Side-chain edits to a minibinder against Halobacillus AdaA

The site considered here asks a binder to meet several kinds of chemistry at once. Leucines lie among histidines, threonines and acidic side chains, on a surface that is part helix and part loop, so a partner must cover nonpolar groups while compensating the polar ones for the water they lose. The target is the bifunctional transcriptional activator/DNA repair enzyme AdaA from an unclassified Halobacillus, possibly a single domain of it. All structures and outcomes below are computational predictions, untested by experiment.

Target sequence: MDAAVKWEAVTACNKEYDGLFFYAVKTTGIFCRPSCPSKPPKRSNVLFFTNPVDAEADGFRPCKRCRPDQQEDYQLSAGLVEETKQFLQENYHKQLSIHEIASHVSVSPFHFGRVFKAHTSETPHAFVERLRIEQAIHLIRHTDLTNTEICYEAGFQNPASFYKAFKRHTSQTPKQFRKEHADVLR

The starting design is a 67-residue minibinder with three helices: QRLNFEELRRALRERFAFYPEAIPAFERALRRRLAEAGGSLTLEEAARFFNREIRRFLRERAAREQQ

This is the structural model for those sequences.
């Protein structure tokens, strides 16, 4: 694997390369996995290794943040993602920033976004939007609440954003959907 | 058609699935409404009851959040 490819993976925090190589920082004496949440070092200070044993033999110690000498990387990331999904399912109706979401699981916003998308195939924002639209669909089917009331109850900040998201997810306007799908007990 | 408590409780739980914290209060209100109605409601009566209860809950929640 070319050093330029390894370096690109480090700067992108690309978890797909975890376990394939490790990088060591000459100035700190630490070696890391490619997906380490720490700020990337200068390229000129970096050496690459294929395994932790060789890095330790050269005098580098494992980073305490990314623990590159451990085999459980995927399970830790999956656990963070599942905790995040539960948090969003309980809180999607509120205004949530990426900072608040990432802080809930104690990782940087950049790393969180990549890990979340890797495990779920969607961004955190897209996941929240889908939850809000699912609630909106439910309220349209089962209540006589107005589209404006539903917009704000589901957590959208304004009707324009709601109508765009609703059409993106259902291929219909809220008015069209209500006409075709309302429950008899609505 | 008229619906009894168990039929209405099932419909209530489905309709308010996004508000699980409020379901016990909705069920208590349903019991009181059925007692007034002789043990059952028509579909139209049930729809009016559910829409009234959800709007009351949302108003009460909004009032608490303003304090």
């Amino acid at each position: 694997m070319d050093a330029a490819v390894k370096w690109e993976a480090v700067t992108a925090c690309n978890k797909e390369y975890d376990g394939l190589f490790f990088y060591a920082v000459k100035t700190t004496g630490i070696f890391c996995r490619p997906s380490c949440p720490s700020k990337p070092p200068k390229r000129s200070n970096v050496l690459f290794f294929t395994n932790p044993v060789d890095a330790e033999a050269d005098g580098f110690r494992p980073c305490k943040r990314c623990r590159p000498d451990q085999q459980e990387d995927y399970q830790l990331s999956a656990g963070l993602v599942e905790e995040t999904k539960q948090f969003l399912q309980e809180n999607y109706h509120k205004q949530l920033s990426i900072h608040e979401i990432a802080s809930h699981v104690s990782v940087s916003p950049f790393h969180f976004g990549r890990v979340f998308k890797a495990h779920t195939s969607e961004t955190p924002h897209a996941f929240v939007e889908r939850l809000r639209i699912e609630q909106a669909i439910h309220l349209i089917r089962h209540t006589d609440l107005t589209n404006t009331e539903i917009c704000y109850e589901a957590g959208f900040q304004n009707p324009a954003s709601f109508y765009k998201a609703f059409k993106r997810h259902t291929s219909q306007t809220p008015k069209q959907f209500r006409k075709e799908h309302a429950d008899v007990l609505r | 058609q008229r619906l009894n408590f168990e039929e209405l409780r099932r419909a209530l739980r489905e309709r308010f699935a996004f508000y699980p914290e409020a379901i016990p209060a909705f069920e208590r209100a349903l019991r009181r409404r059925l007692a007034e109605a002789g043990g059952s409601l028509t579909l139209e009566e049930a729809a009016r009851f559910f829409n009234r209860e959800i709007r009351r809950f949302l108003r009460e929640r909004a009032a608490r959040e303003q304090q």

It faces the target with its first helix, the following loop and its third helix. Each variant is compared with the parent, the best design up to that point. Edits are always to the binder.

Phe16→Tyr/Phe18→Leu/Leu43→Met/Arg61→Glu against the parent gives a large predicted advantage to the parent. In the parent, Phe16 grazes the target's His138, Phe18 rests against its Gln135 and His138, Leu43 meets its Leu185, and Arg61 forms a salt bridge with its Glu153. The variant has no reliable placement, so new contacts cannot be read. Putting a glutamate opposite Glu153 is a plausible liability, but the edits cannot be separated.

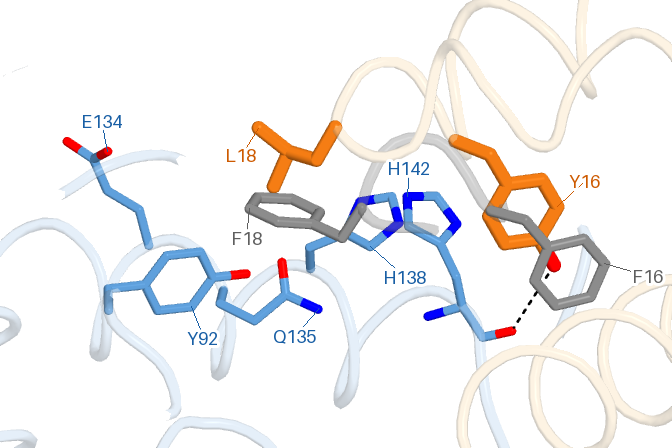
Phe18→Leu and Phe16→Tyr near target Glu134, Gln135, His138 and His142, with old side chains gray, new ones orange and target residues blue. Each close-up shows one of several predicted models, with close polar atoms joined by dashes; the text follows the consensus of the predictions, so the two can differ.

The Arg55→Glu variant, modelled with the target, appears a much weaker binder. From the third helix, Arg55 pairs with the target's Asp144 and Glu149, hydrogen-bonds to the Asp144 backbone and lies against Leu145. With glutamate, the model finds no convincing complex. The likely reason is that a shorter, negative side chain cannot supply that hydrogen bond and is repelled by the carboxylates that arginine attracts.

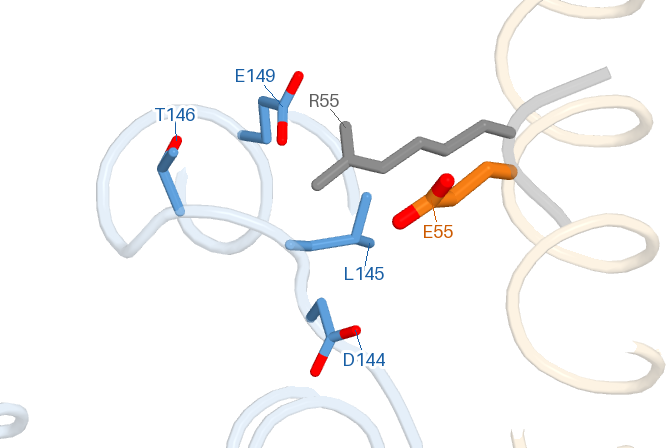
Arg55→Glu beside target Asp144, Leu145, Thr146 and Glu149.

Tyr19→Arg is computed to be far weaker than the parent. Tyr19, in the loop, hydrogen-bonds to the target's Gln135 and Glu153 and packs against the latter, whereas the arginine variant cannot be placed with confidence. Arginine could in principle pair with Glu153, so the result suggests that this spot needs the shape of a rigid ring and its hydroxyl more than a complementary charge.

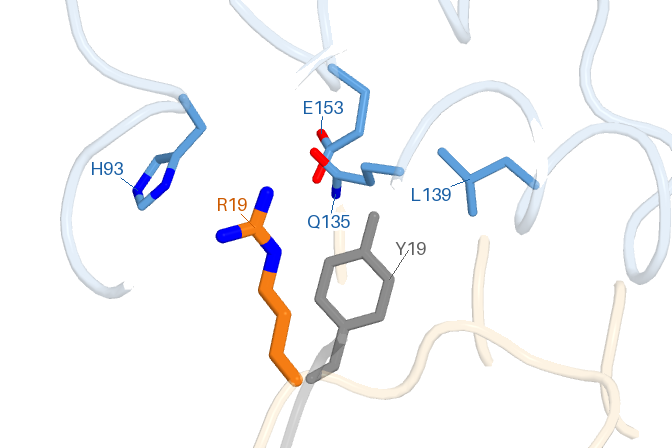
Tyr19→Arg overlaid on the parent's pose, with target His93, Gln135, Leu139 and Glu153.

Carrying Ile54→Phe, the binder is predicted to bind more strongly than the parent. Ile54, on the third helix, only brushes the target's Thr143, while phenylalanine reaches Leu139, Thr143 and Leu145. The larger ring probably buries a nonpolar patch that isoleucine leaves poorly covered. This variant becomes the parent.

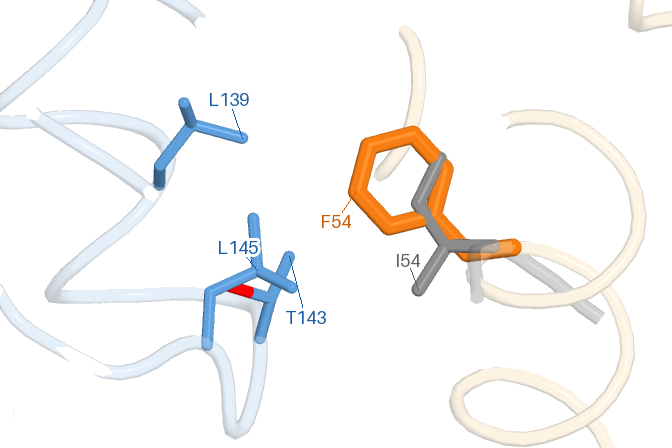
Ile54→Phe with target Leu139, Thr143 and Leu145.

Phe18→Tyr/Phe57→Tyr against the parent gives the predicted advantage to the variant. Tyr18 keeps the packing on the target's Gln135 and His138 but gives up that on Glu134, and position 57 has no lasting target contact with either ring. The binder's Arg55 also slips off Leu145. Hydroxyls may suit polar or exposed surroundings, but the contacts do not explain the gain, and neither edit is tested alone. Both are carried forward in the new parent.

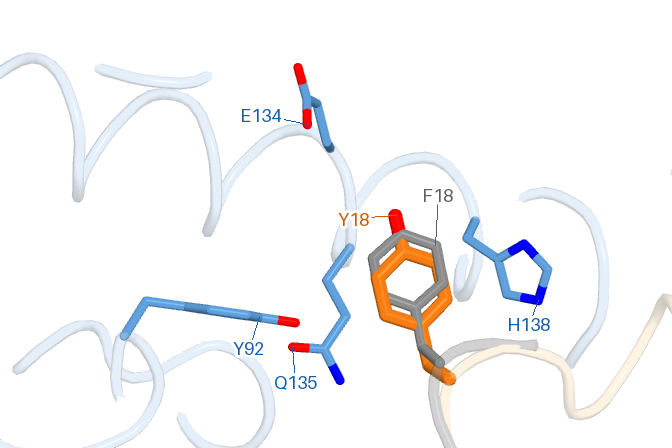
Phe18→Tyr with target Tyr92, Glu134, Gln135 and His138.

The modelled Ser40→Gly/Gln66→Arg variant seems about as good a binder as the parent. Position 40 lies in a loop and position 66 at the end of the third helix, and neither holds the target before or after. The binder's Asn51 loses its hydrogen bond to the target's Asp144 backbone, at no evident net cost. The parent is retained.

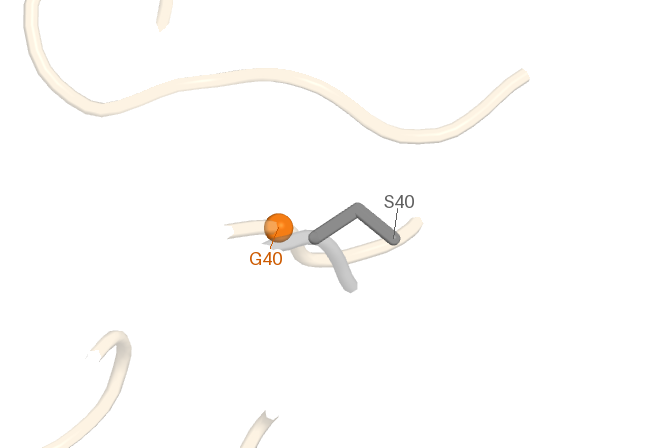
Ser40→Gly, with no target residue near enough to draw.

Ala17→Val/Glu65→Gln is roughly equivalent to the parent in predicted binding. Valine, like alanine, only skims the target's His138 from the loop, and position 65 stays clear of the target whether charged or neutral. The binder's Glu14 stops packing on His142, which suggests that this contact is dispensable. The edits are not adopted.

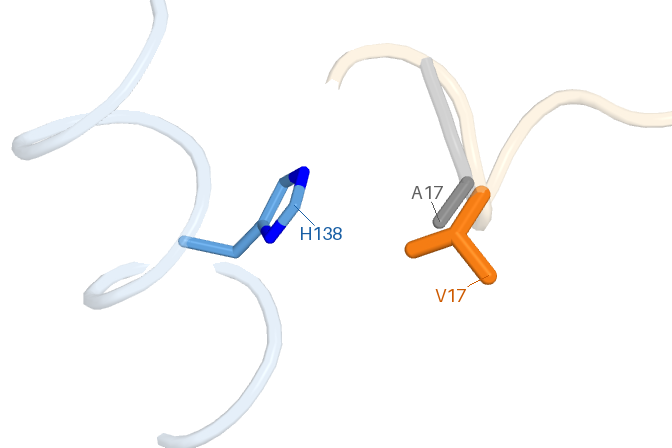
Ala17→Val beside target His138.

With Leu43→Val/Arg61→Ile, the binder is expected to be much weaker than the parent. Val43 still meets the target's Leu185, but Ile61 loses the salt bridge to Glu153 and offers nothing in its place. Renewed packing of the binder's Arg55 on Leu145 does not compensate. The missing ion pair is the most visible cause, although β-branched residues also favor helices less than those they replace, and either edit could contribute.

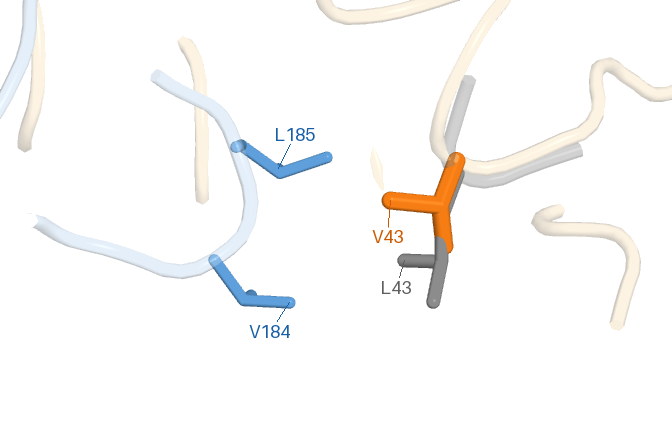
Leu43→Val with target Val184 and Leu185.

Ala22→Phe against the parent leaves the predicted advantage with the parent. Position 22, on the second helix, makes no persistent target contact with either side chain, and the only interface change is that the binder's Arg55 regains the target's Leu145. The contacts therefore do not account for the loss. A bulky ring here may disturb the binder's own packing or the neighboring loop.

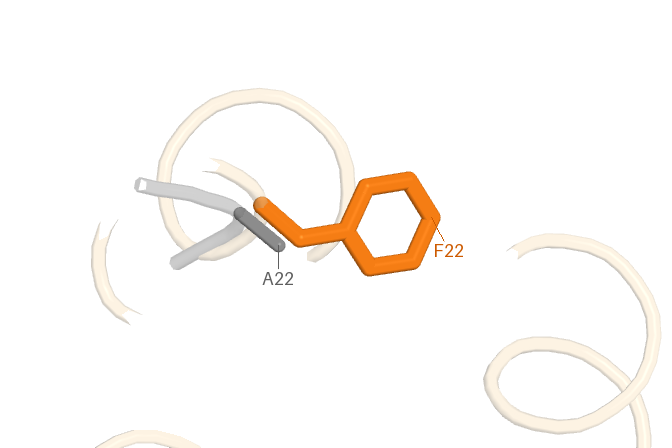
Ala22→Phe, with no target residue within drawing range.

In the modelled complex, Ala17→Val/Gln66→Arg appears to make little difference to binding. Val17 again grazes the target's His138, Arg66 finds no partner, and the binder's Glu14 again leaves His142. The added positive charge is presumably too remote from the target's carboxylates to matter. The parent stands.

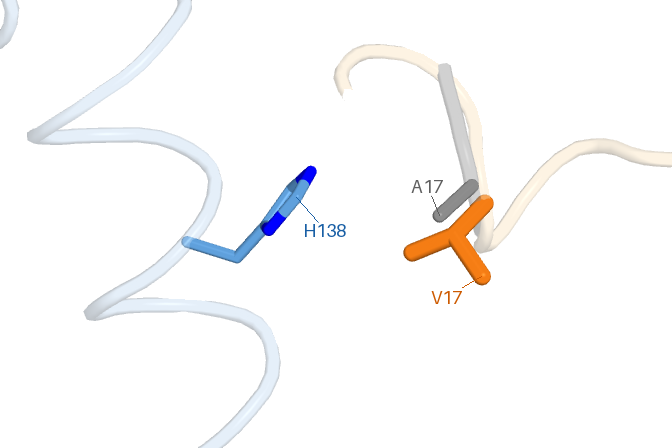
Ala17→Val and the adjacent target His138.

Arg9→Met/Ala17→Tyr/Ala22→Phe/Arg52→Glu is computed to be weaker than the parent. Even tyrosine at position 17 makes only glancing contact with the target's His138, and the other edited positions remain off the interface. Elsewhere, the binder's Arg15 gains a salt bridge to Asp183, Phe16 reaches Thr143 and Arg55 returns to Leu145, while His142 of the target loses its packing with Glu14 and its backbone hydrogen bond with Arg15. Phe22, unfavorable by itself, could be enough to explain the result.

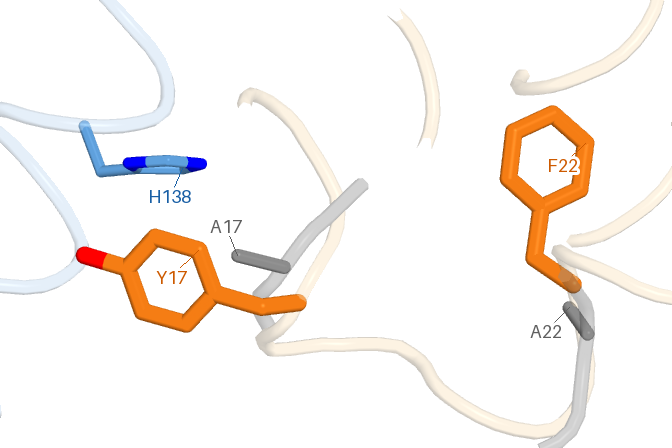
Ala17→Tyr and Ala22→Phe, with target His138.

Carrying Leu8→Ile/Arg9→Met/Ala22→Phe/Glu65→Gln, the binder is predicted to be weaker than the parent. None of these positions engages the target, yet the interface shifts. The binder's Phe16 settles on the target's His142 and Thr143, and Phe50 on Thr143. Meanwhile Glu14 leaves His142, Arg15 loses its hydrogen bond to that residue's backbone, and Tyr18 leaves His138. Phe22 is again a suspect, though the other edits are not cleared.

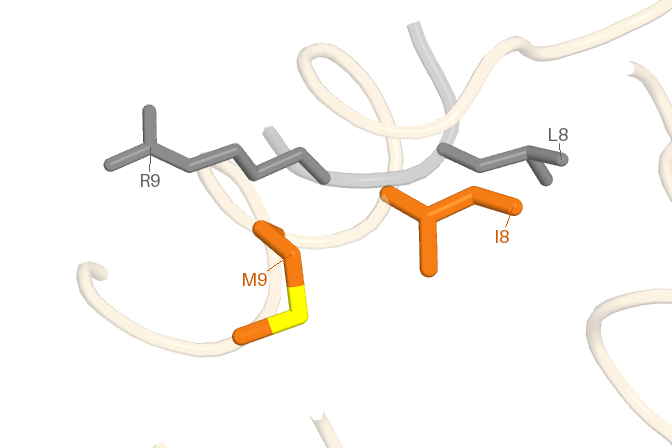
Leu8→Ile and Arg9→Met, with no target residue close enough to show.

For Ala17→Val/Ala22→Phe, the predicted comparison favors the parent. Val17 stays at the fringe of the target's His138 and Phe22 makes no steady contact, while the binder's Arg55 gains Leu145 and Glu14 loses His142. Since Val17 is tolerated in other pairings and Phe22 is harmful alone, the phenylalanine is the likelier cause.

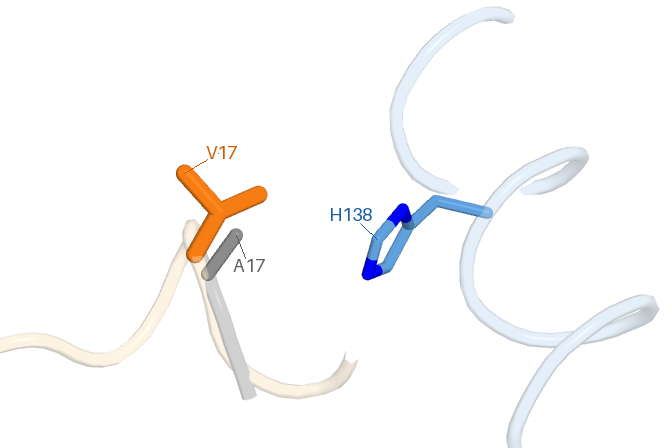
Ala17→Val next to target His138.

The Arg15→Glu/Tyr19→Trp/Ala47→Gly/Phe50→Asp variant looks far weaker in the model. In the parent, Arg15 hydrogen-bonds through its backbone to the target's His138, bonds to the backbones of His142 and Leu185, and packs on His142. Tyr19 bonds to Gln135 and Glu153 and by now also packs on Leu139. Ala47 rests on the target's Leu185, which Phe50 touches lightly. No dependable bound arrangement emerges for the variant. Glutamate lacks arginine's side-chain donors, tryptophan lacks the hydroxyl, and glycine and aspartate remove nonpolar surface and may loosen the helix, so any of the edits could be responsible.

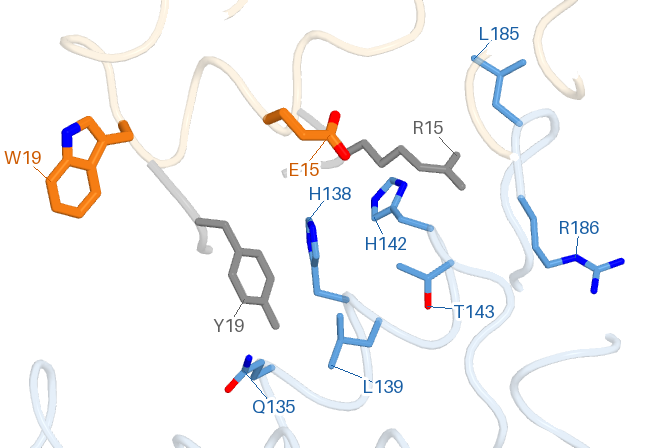
Tyr19→Trp and Arg15→Glu overlaid on the parent's pose, with target Gln135, His138, Leu139, His142 and Leu185.

Leu8→Ile/Ala17→Val/Ser40→Gly/Glu65→Gln is computed to be stronger than the parent. Val17 still only grazes the target's His138, and the other positions stay away from the target. The binder's Arg55 regains Leu145 and Glu14 loses His142, but the same exchange occurs in the weaker Ala17→Val/Ala22→Phe variant, so it does not explain the gain. A subtle effect on the binder's fold is possible, and no single edit can be credited. All four are kept.

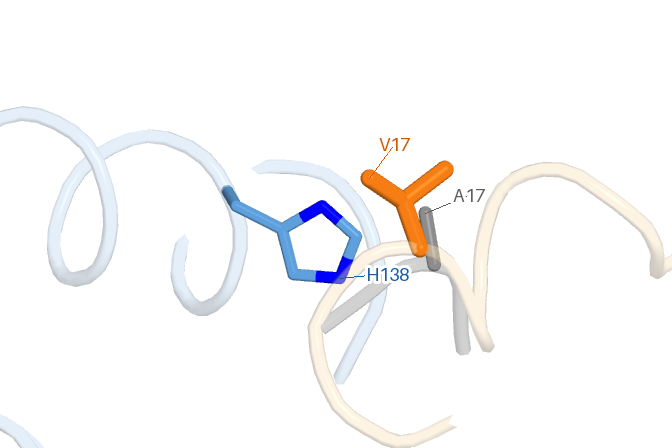
Ala17→Val shown against target His138.

This variant is the best overall, with a confidently modelled interface and far better predicted binding than the start. It carries Leu8→Ile/Ala17→Val/Phe18→Tyr/Ser40→Gly/Ile54→Phe/Phe57→Tyr/Glu65→Gln.

Final sequence: QRLNFEEIRRALRERFVYYPEAIPAFERALRRRLAEAGGGLTLEEAARFFNREFRRYLRERAARQQQ

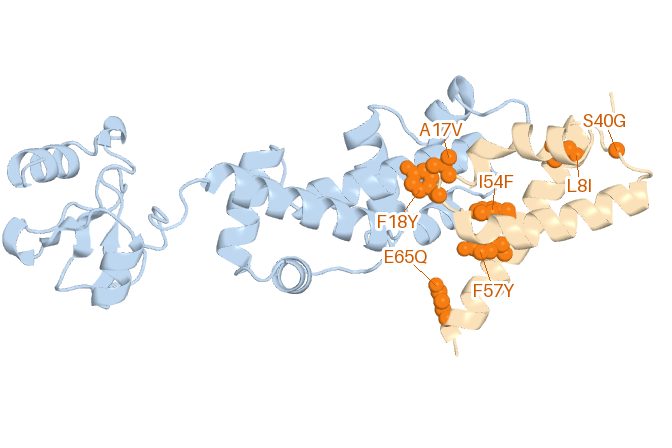
The final complex, with the target pale blue, the binder pale orange and side chains that differ from the start as orange spheres.

The predictions favor a binder that covers the target's leucines and answers its carboxylates with positive charge or hydrogen-bond donors. The best-supported needs, each from a single edit, are an aromatic ring at binder position 54 over Leu139, Thr143 and Leu145, arginine at 55 facing Asp144 and Glu149, and tyrosine at 19 linking Gln135 and Glu153. Combined edits also point, less firmly, to arginine at 61 opposite Glu153 and at 15 beside His138, His142 and Leu185.

The modelled interface is completed by a ring at binder position 18 against the target's Gln135 and His138, by nonpolar side chains at 43 and 47 on Leu185 and at 58 on Leu145, and by Asn51 bonding to the backbones of Asp144 and Arg186. The predictions argue against an acid at 55, arginine in place of Tyr19, and probably the removal of the charge at 61. They also disfavor phenylalanine at 22, even though that position has no steady contact with the target.